# Tuning a minibinder against a peptidase C-terminal domain protein

The target is a peptidase C-terminal archaeal/bacterial domain-containing protein from Balneolaceae, or possibly one domain of it: MIKRISLGIAMLTILCIPTQAQSYTDVVWTQIQNAYDNISDRGYSVKNYIIGTINEGSDNDWTFYLDSSKEYVFQGFCDEDCEDLDLYLYDSEGNEMDSDIEEDDYPVVYLDSERSGRYKVSVTMYSCSVEPCYFGLAVFQK

The starting design is a 66-residue minibinder: QEEYETIELRSSSGKILEAELDPEKNKVIISRNGKEIIYGFADFSDPPEVVDDLNDLVDEIEKALQ

Folding the sequences together gives this model.
């Protein structure tokens, strides 16, 4: 007597997991990693970074406690939808220490100060072609 | 285990944000209103220092998520 076991064919459902387009957050993260790879040869390390969205014509302000014994570089990032991003750096009294308002996609500002304290970086989205616009802000220190 | 998935941020003004900590990727994610803020730190950062930094940013984060 032959015993037949009906195996239900476990068809490999081709997981049409759509290869999702890389998220805009991941695009900005990759830009930050590339910038770190470039600057690390000059002795900089990452302090931190921020990724988020920002409306065209708006500012996002970010406060950092910074140590006067270190040098700092702040770099802005945006994907192809972001056409013009500006950076400003202010001390705790509201004095502008540096800014990058040139029409470039990689604004960079520097801090070389004798004073530790709270500093403010203002990220301004001047032009955004497709909503939502994503920005990045990386803080490098040496 | 679960302590590293959700953290609470507190501003000096008493505002509270809940955030997700991803220690494998050295980032914190705050989401609200269909938007998100990602705060990343170096692989060797001290987690208590990261929370202190984020506590100082609660107002800025809330504004960015509006």
């Amino acid at each position: 007597m032959i015993k037949r076991i009906s195996l239900g064919i476990a068809m490999l459902t081709i997981l049409c997991i759509p290869t999702q387009a890389q998220s805009y957050t991941d695009v900005v993260w990759t830009q930050i990693q590339n910038a770190y790879d470039n600057i690390s040869d000059r002795g900089y390390s990452v302090k931190n970074y921020i990724i988020g969205t920002i409306n065209e014509g708006s500012d996002n302000d970010w406060t950092f406690y910074l140590d006067s014994s270190k040098e700092y570089v702040f770099q802005g990032f945006c994907d192809e939808d972001c056409e013009d991003l500006d950076l400003y750096l202010y001390d705790s009294e509201g004095n502008e220490m540096d800014s990058d308002i040139e029409e470039d996609d990689y604004p960079v500002v520097y801090l070389d100060s004798e004073r530790s304290g709270r500093y403010k970086v203002s990220v301004t989205m001047y032009s955004c072609s497709v909503e939502p616009c994503y920005f990045g802000l990386a803080v490098f220190q040496k | 285990q679960e302590e590293y998935e959700t953290i609470e941020l507190r501003s000096s003004s008493g505002k509270i944000l809940e955030a997700e900590l991803d220690p494998e990727k050295n980032k914190v994610i705050i989401s609200r209103n269909g938007k998100e803020i990602i705060y990343g730190f170096a692989d060797f950062s001290d987690p208590p220092e990261v929370v202190d930094d984020l506590n100082d940013l609660v107002d800025e984060i809330e504004k960015a998520l509006q």

The binder's fourth strand pairs with a target strand, making backbone hydrogen bonds from Ile38 to target Ile51 and from Gly40 to target Tyr49. Alongside, the binder's helix lies across target Asp61, Trp62 and Thr63. All structures and outcomes here are computed, and none has been measured. Each round mutates the best design so far.

## Round 1

The binder receives arginine in place of Lys27, which grazes target Tyr49, and leucine in place of Tyr39, which hydrogen-bonds to target Asn48 and rests against Ile50. The predicted effect is strongly negative. Leu39 keeps only the Ile50 contact, while Arg27 still grazes Tyr49, so losing Asn48 is the likelier cause.

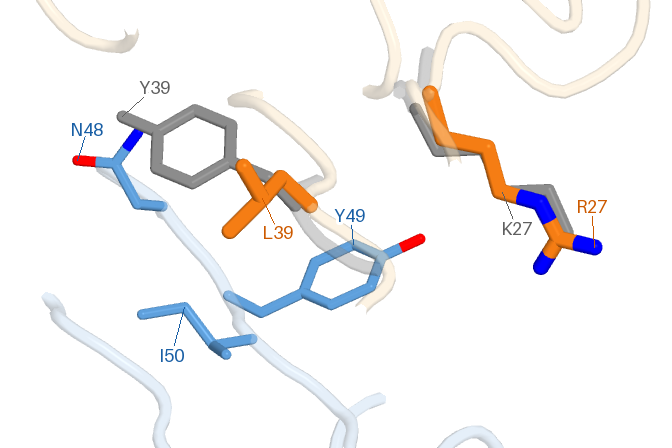
Leu39 and Arg27 appear near target Asn48, Tyr49 and Ile50, with old side chains gray, new ones orange and target residues blue. Each close-up shows one of several predicted models, with close polar atoms joined by dashes; some don't hold up in repeat predictions, and the text doesn't count them.

## Round 2

Glycine goes in place of Ala19, which has no steady target contact, and leucine in place of Asp56, which forms a salt bridge with target Arg118. The pair is predicted to be helpful and is carried forward. Gly19 stays off the interface, and Leu56 only brushes target Tyr65 and Arg118. The salt bridge seems dispensable, but the contacts do not explain the gain.

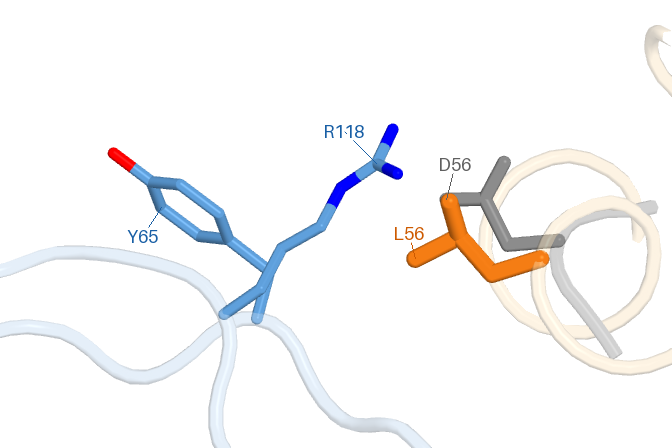
Leucine replaces Asp56 beside target Tyr65 and Arg118.

## Round 3

Phenylalanine stands in place of both Ile7, outside the interface, and Tyr39, against target Asn48. The result is inferior by the score. Phe39 meets target Ile50 and Trp62 instead, suggesting that the hydroxyl helps hold the ring near Asn48.

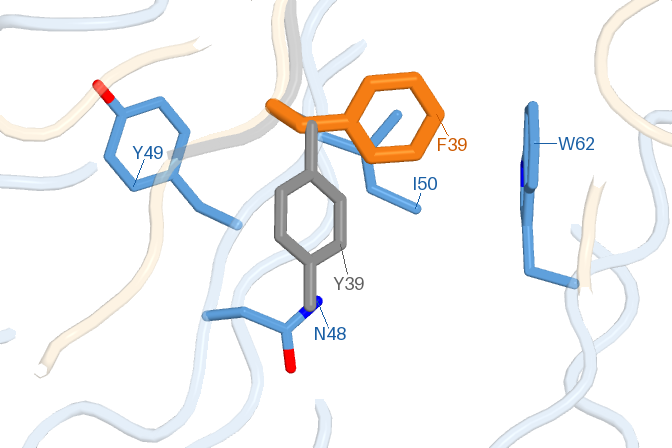
Phenylalanine replaces Tyr39 near target Asn48, Ile50 and Trp62.

## Round 4

The helix takes isoleucine in place of Leu56, which brushes target Tyr65 and Arg118, and glutamine in place of Leu57, which lies on target Trp62 and Thr63. This is predicted to be harmful. Ile56 touches Thr63, and Gln57 keeps Trp62 while hydrogen-bonding to the Thr63 backbone. Burying a polar amide may cost more than that bond returns.

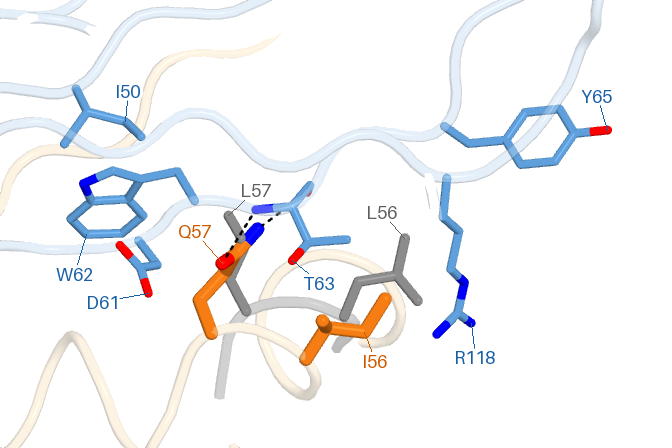
The new Ile56 and Gln57 are shown with target Trp62, Thr63, Tyr65 and Arg118.

## Round 5

Methionine goes in place of both Ile37, which touches target Trp62, and Ile38, which touches target Thr25 and pairs with Ile51. The design is far inferior by the score, with no reliably placed complex. Beta-branched isoleucines favor strands, and flexible methionines may loosen this one.

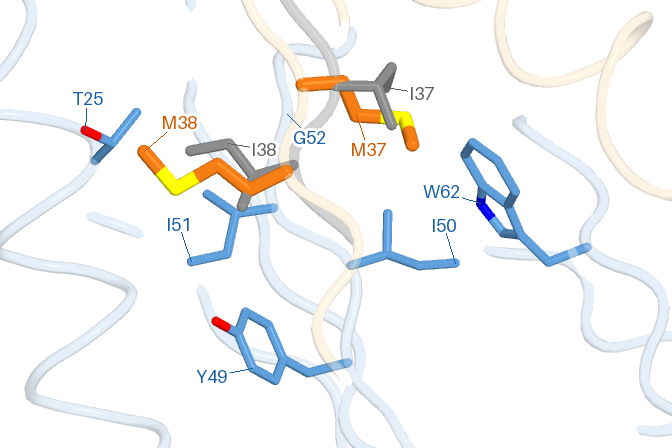
Methionines replace Ile37 and Ile38, with target Thr25, Ile51 and Trp62 drawn.

## Round 6

This round puts leucine in place of Phe41, which skims target Lys47 through Tyr49, and isoleucine in place of Leu57, on target Trp62 and Thr63. The predicted effect is negative. Ile57 keeps both partners and Leu41 settles against target Asn48, so the contacts leave the decline unexplained.

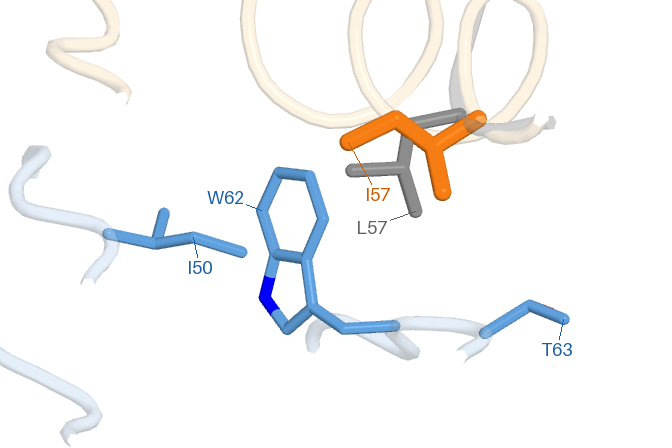
Isoleucine replaces Leu57 beside target Ile50, Trp62 and Thr63.

## Round 7

Next come glutamine in place of Tyr39, against target Asn48, and glutamate in place of Ala42, lightly touching target Val46 and Lys47. Together they are predicted to be very harmful. Gln39 contacts target Ile50 instead of Asn48, and Glu42 meets Val46. A flexible amide probably cannot fill the space of tyrosine's ring, though Glu42 may contribute.

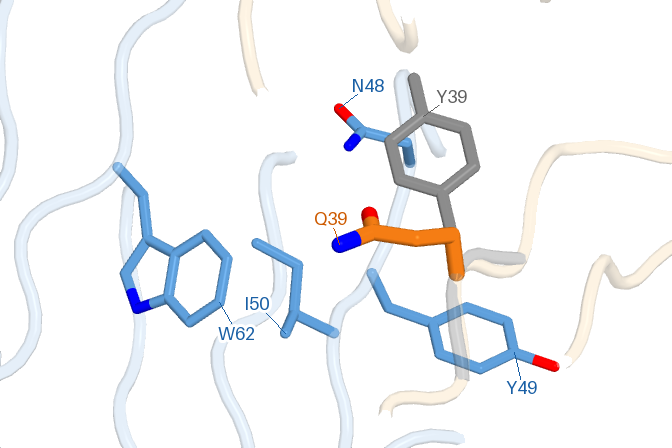
Glutamine replaces Tyr39 near target Asn48 and Ile50.

## Round 8

Phenylalanine goes in place of both Gly40, paired with target Tyr49, and Ala42, near target Val46 and Lys47. By the score, the design is inferior. The rings reach target Trp29, Val46, Tyr49 and Ile51, but binder Glu60 loses its hydrogen bonds to target Thr63, and binder Ala64 leaves target Trp62. Bulk on the strand may unseat the helix.

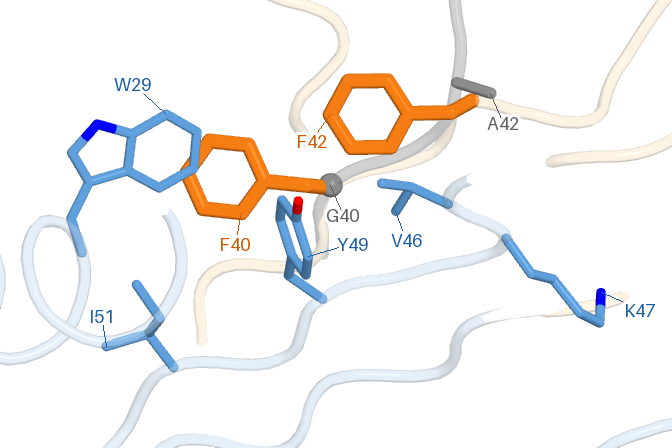
Phenylalanines replace Gly40 and Ala42 near target Trp29, Val46 and Tyr49.

## Round 9

The binder takes alanine in place of Glu36, which grazes target Thr25, Ile51 and Gly52, and leucine in place of Glu60, which lies on target Asp61 and Trp62 and hydrogen-bonds to Thr63. The predicted effect is sharply negative. Ala36 stays peripheral. Leu60 touches all three former partners, but its side chain cannot hydrogen-bond, probably the larger loss.

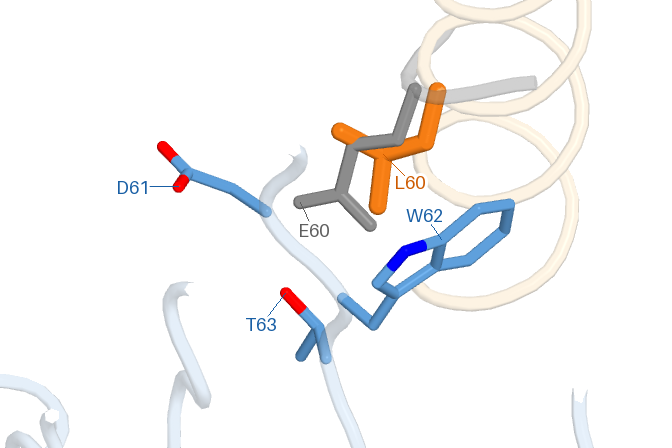
Leucine replaces Glu60 beside target Asp61, Trp62 and Thr63.

## Round 10

Alanine stands in place of Ile37, on target Trp62, and tryptophan in place of Phe41, which skims target Lys47 through Tyr49. The pair is far inferior by the score. Ala37 no longer reaches Trp62, and Trp41 adds no firm contact. Lost hydrophobic packing is the likely reason.

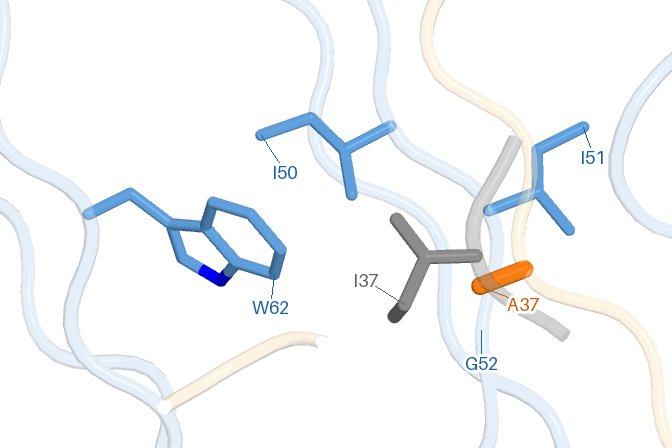
Alanine replaces Ile37 near target Ile51 and Trp62.

## Round 11

The mutations are glutamine in place of Lys27, grazing target Tyr49, and phenylalanine in place of Leu57, on target Trp62 and Thr63. They are predicted to be harmful. Gln27 hydrogen-bonds to Tyr49 and Phe57 adds target Phe64. These gains do not explain the result, though the ring may crowd the helix, since binder Glu60 leaves target Asp61.

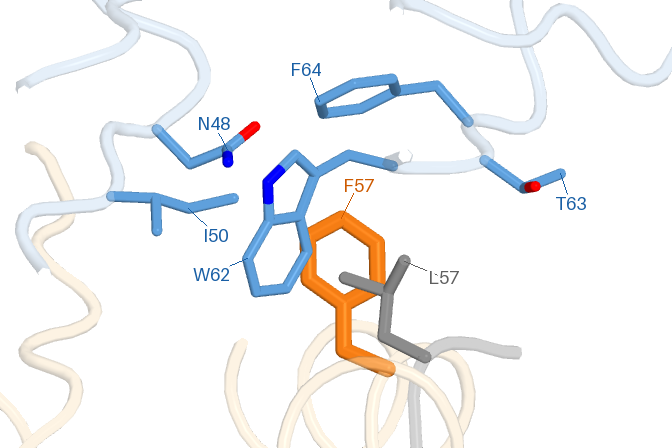
Phenylalanine replaces Leu57 beside target Trp62, Thr63 and Phe64.

## Round 12

Leucine goes in place of Lys35, which brushes target Thr53, and lysine in place of Ile38, the partner of target Thr25 and Ile51. The predicted effect is strongly negative, and the binder's position becomes uncertain. A flexible, charged residue probably suits the paired strand poorly.

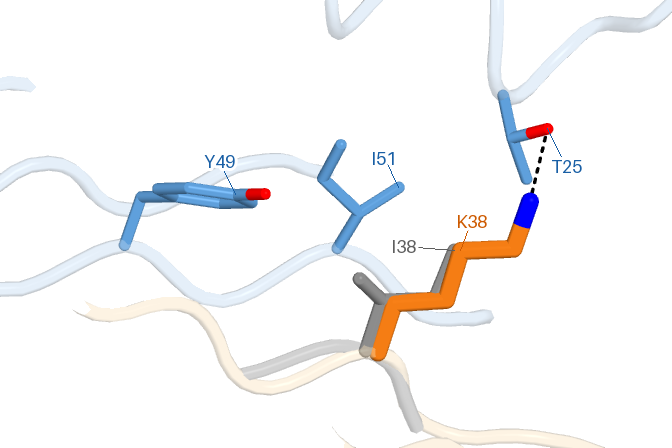
Lysine replaces Ile38, with target Thr25, Tyr49 and Ile51 drawn.

## Round 13

This round puts glutamate in place of Ile37, against target Trp62, and leucine in place of Asp53, just touching target Lys47. The combination is predicted to be very harmful, and no dependable binding mode emerges. Charge at a hydrophobic contact is a plausible cause, as is losing an acid near Lys47.

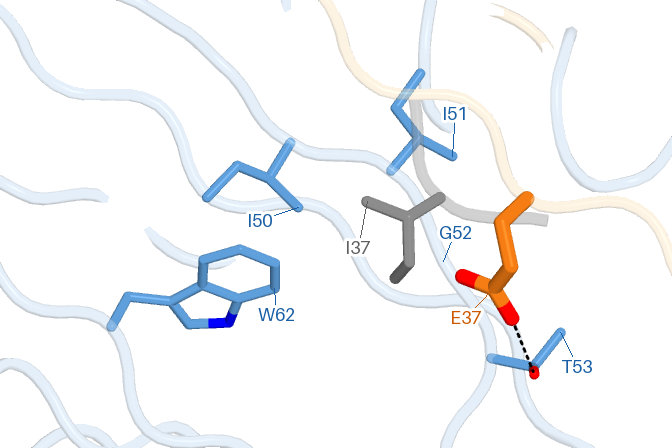
Glutamate replaces Ile37, with target Ile50 and Trp62 drawn.

## Round 14

The binder receives asparagine in place of Gly40, paired with target Tyr49, and isoleucine in place of Leu56, near target Tyr65 and Arg118. It is far inferior by the score. Asn40 adds a hydrogen bond with target Asn48, and Ile56 meets target Thr63 and Arg118, but the binder shifts and its Leu57 leaves Thr63. A side chain at position 40 may again be displacing the helix.

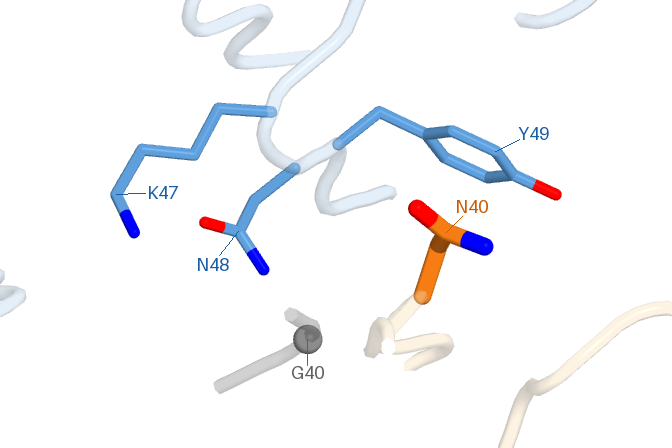
Asparagine replaces Gly40 beside target Lys47, Asn48 and Tyr49.

## Round 15

Alanine goes in place of Ile37, on target Trp62, and isoleucine in place of Tyr39, on target Asn48. The predicted effect is heavily negative, with no trustworthy arrangement of the complex. Shrinking both side chains probably strips too much from this face of the strand.

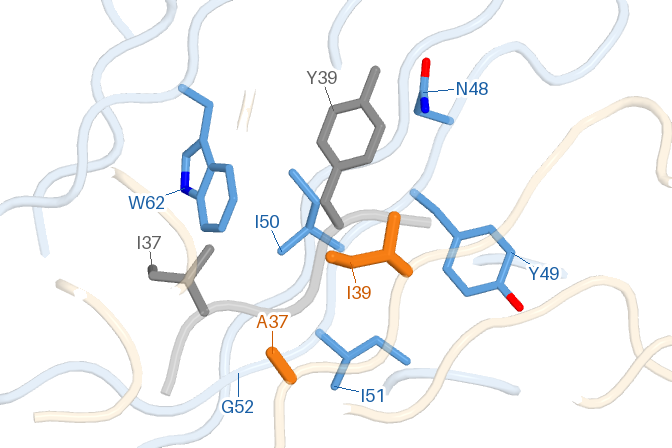
The new Ala37 and Ile39 are shown with target Asn48, Ile50 and Trp62.

## Round 16

The strand takes arginine in place of Glu36, which grazes target Thr25, Ile51 and Gly52, and phenylalanine in place of Tyr39, on target Asn48. This is predicted to be very harmful. Arg36 keeps the same light contacts, while Phe39 trades Asn48 for target Ile50. The drop exceeds that of round 3, so charge reversal may add to the cost of losing the hydroxyl.

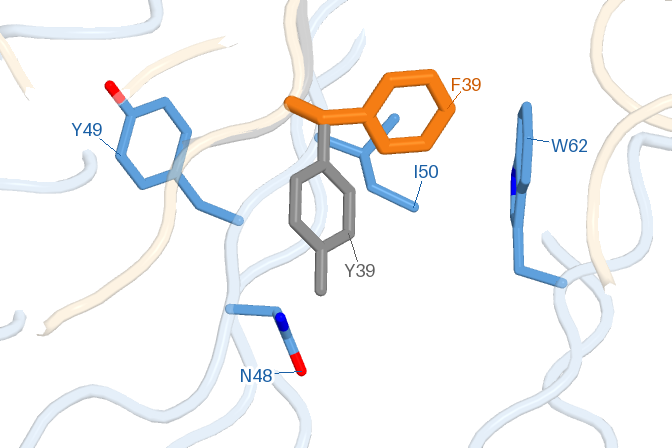
Phenylalanine replaces Tyr39 near target Asn48 and Ile50.

## Round 17

Glutamate stands in place of binder Pro48, which has no steady target contact, and isoleucine in place of Leu57, on target Trp62 and Thr63. The design is superior by the score and becomes the best design so far. Ile57 keeps both partners and Glu48 stays off the interface. Binder Tyr39 regains its hydrogen bond to target Asn48 and its contact with Ile50, and binder Leu56 reaches target Thr63. Since Ile57 also featured in round 6, removing proline from the helix may matter, but neither mutation is tested alone.

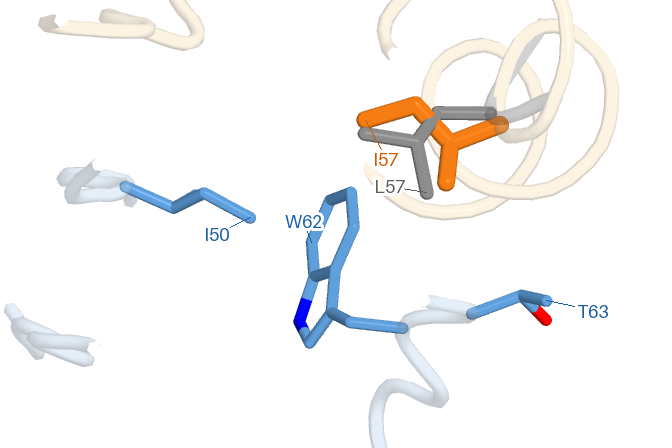
Isoleucine replaces Leu57 near target Ile50, Trp62 and Thr63.

## Round 18

Glycine goes in place of Ala42, near target Val46 and Lys47, and phenylalanine in place of Glu60, which lies on target Asp61 and Trp62 and hydrogen-bonds to Thr63. The predicted effect is strongly negative. Gly42 gains a backbone hydrogen bond with Lys47, while Phe60 keeps its neighbors without hydrogen-bonding to them. As in round 9, packing seems unable to replace the bonds to Thr63.

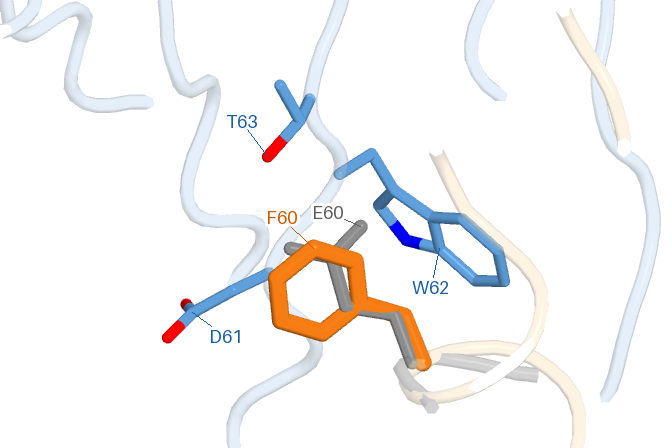
Phenylalanine replaces Glu60 beside target Asp61, Trp62 and Thr63.

## What the target wants from a binder

The best design overall comes from round 17: QEEYETIELRSSSGKILEGELDPEKNKVIISRNGKEIIYGFADFSDPEEVVDDLNLIVDEIEKALQ

It carries Gly19, Glu48, Leu56 and Ile57, is far superior to the start by the score, and has a confidently modelled interface.

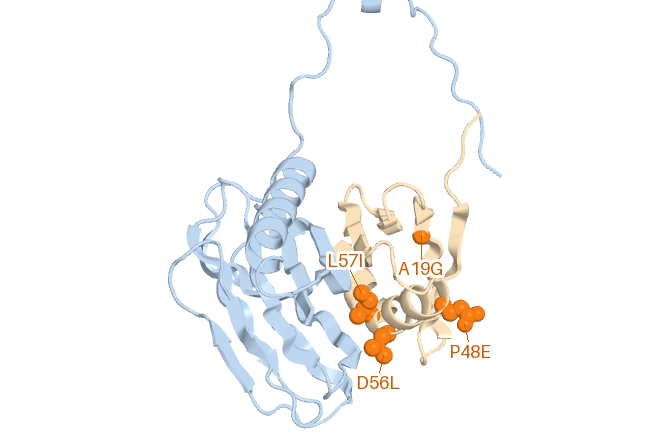
The final complex is shown with the target pale blue, the binder pale orange and side chains changed from the start as orange spheres.

Because mutations come in pairs, preferences at single positions are inferences. On the binder's strand, the predictions favor hydrophobic, beta-branched residues at 37 and 38, against target Trp62 and Thr25. They favor tyrosine at 39, offering a ring to target Ile50 and a hydrogen bond to Asn48, and glycine at 40, pairing with target Tyr49 without bulk.

On the helix, they favor leucine at 56, which ends up against target Thr63, Phe64, Tyr65 and Arg118, and a medium aliphatic residue at 57. Glutamate suits 60, where it hydrogen-bonds to both backbone and side chain of target Thr63. Binder Ile61 and Ala64 also cover target Trp62, binder Asp53 forms a salt bridge with target Lys47, and binder Phe44 touches target Ser45.

The predictions disfavor charged or flexible residues at 37 and 38, a small one at 37, every tested replacement of Tyr39, bulk at 40, a polar or aromatic residue at 57, and a nonpolar one at 60. Extra contacts alone do not improve predicted binding, which seems to depend on seating strand and helix together.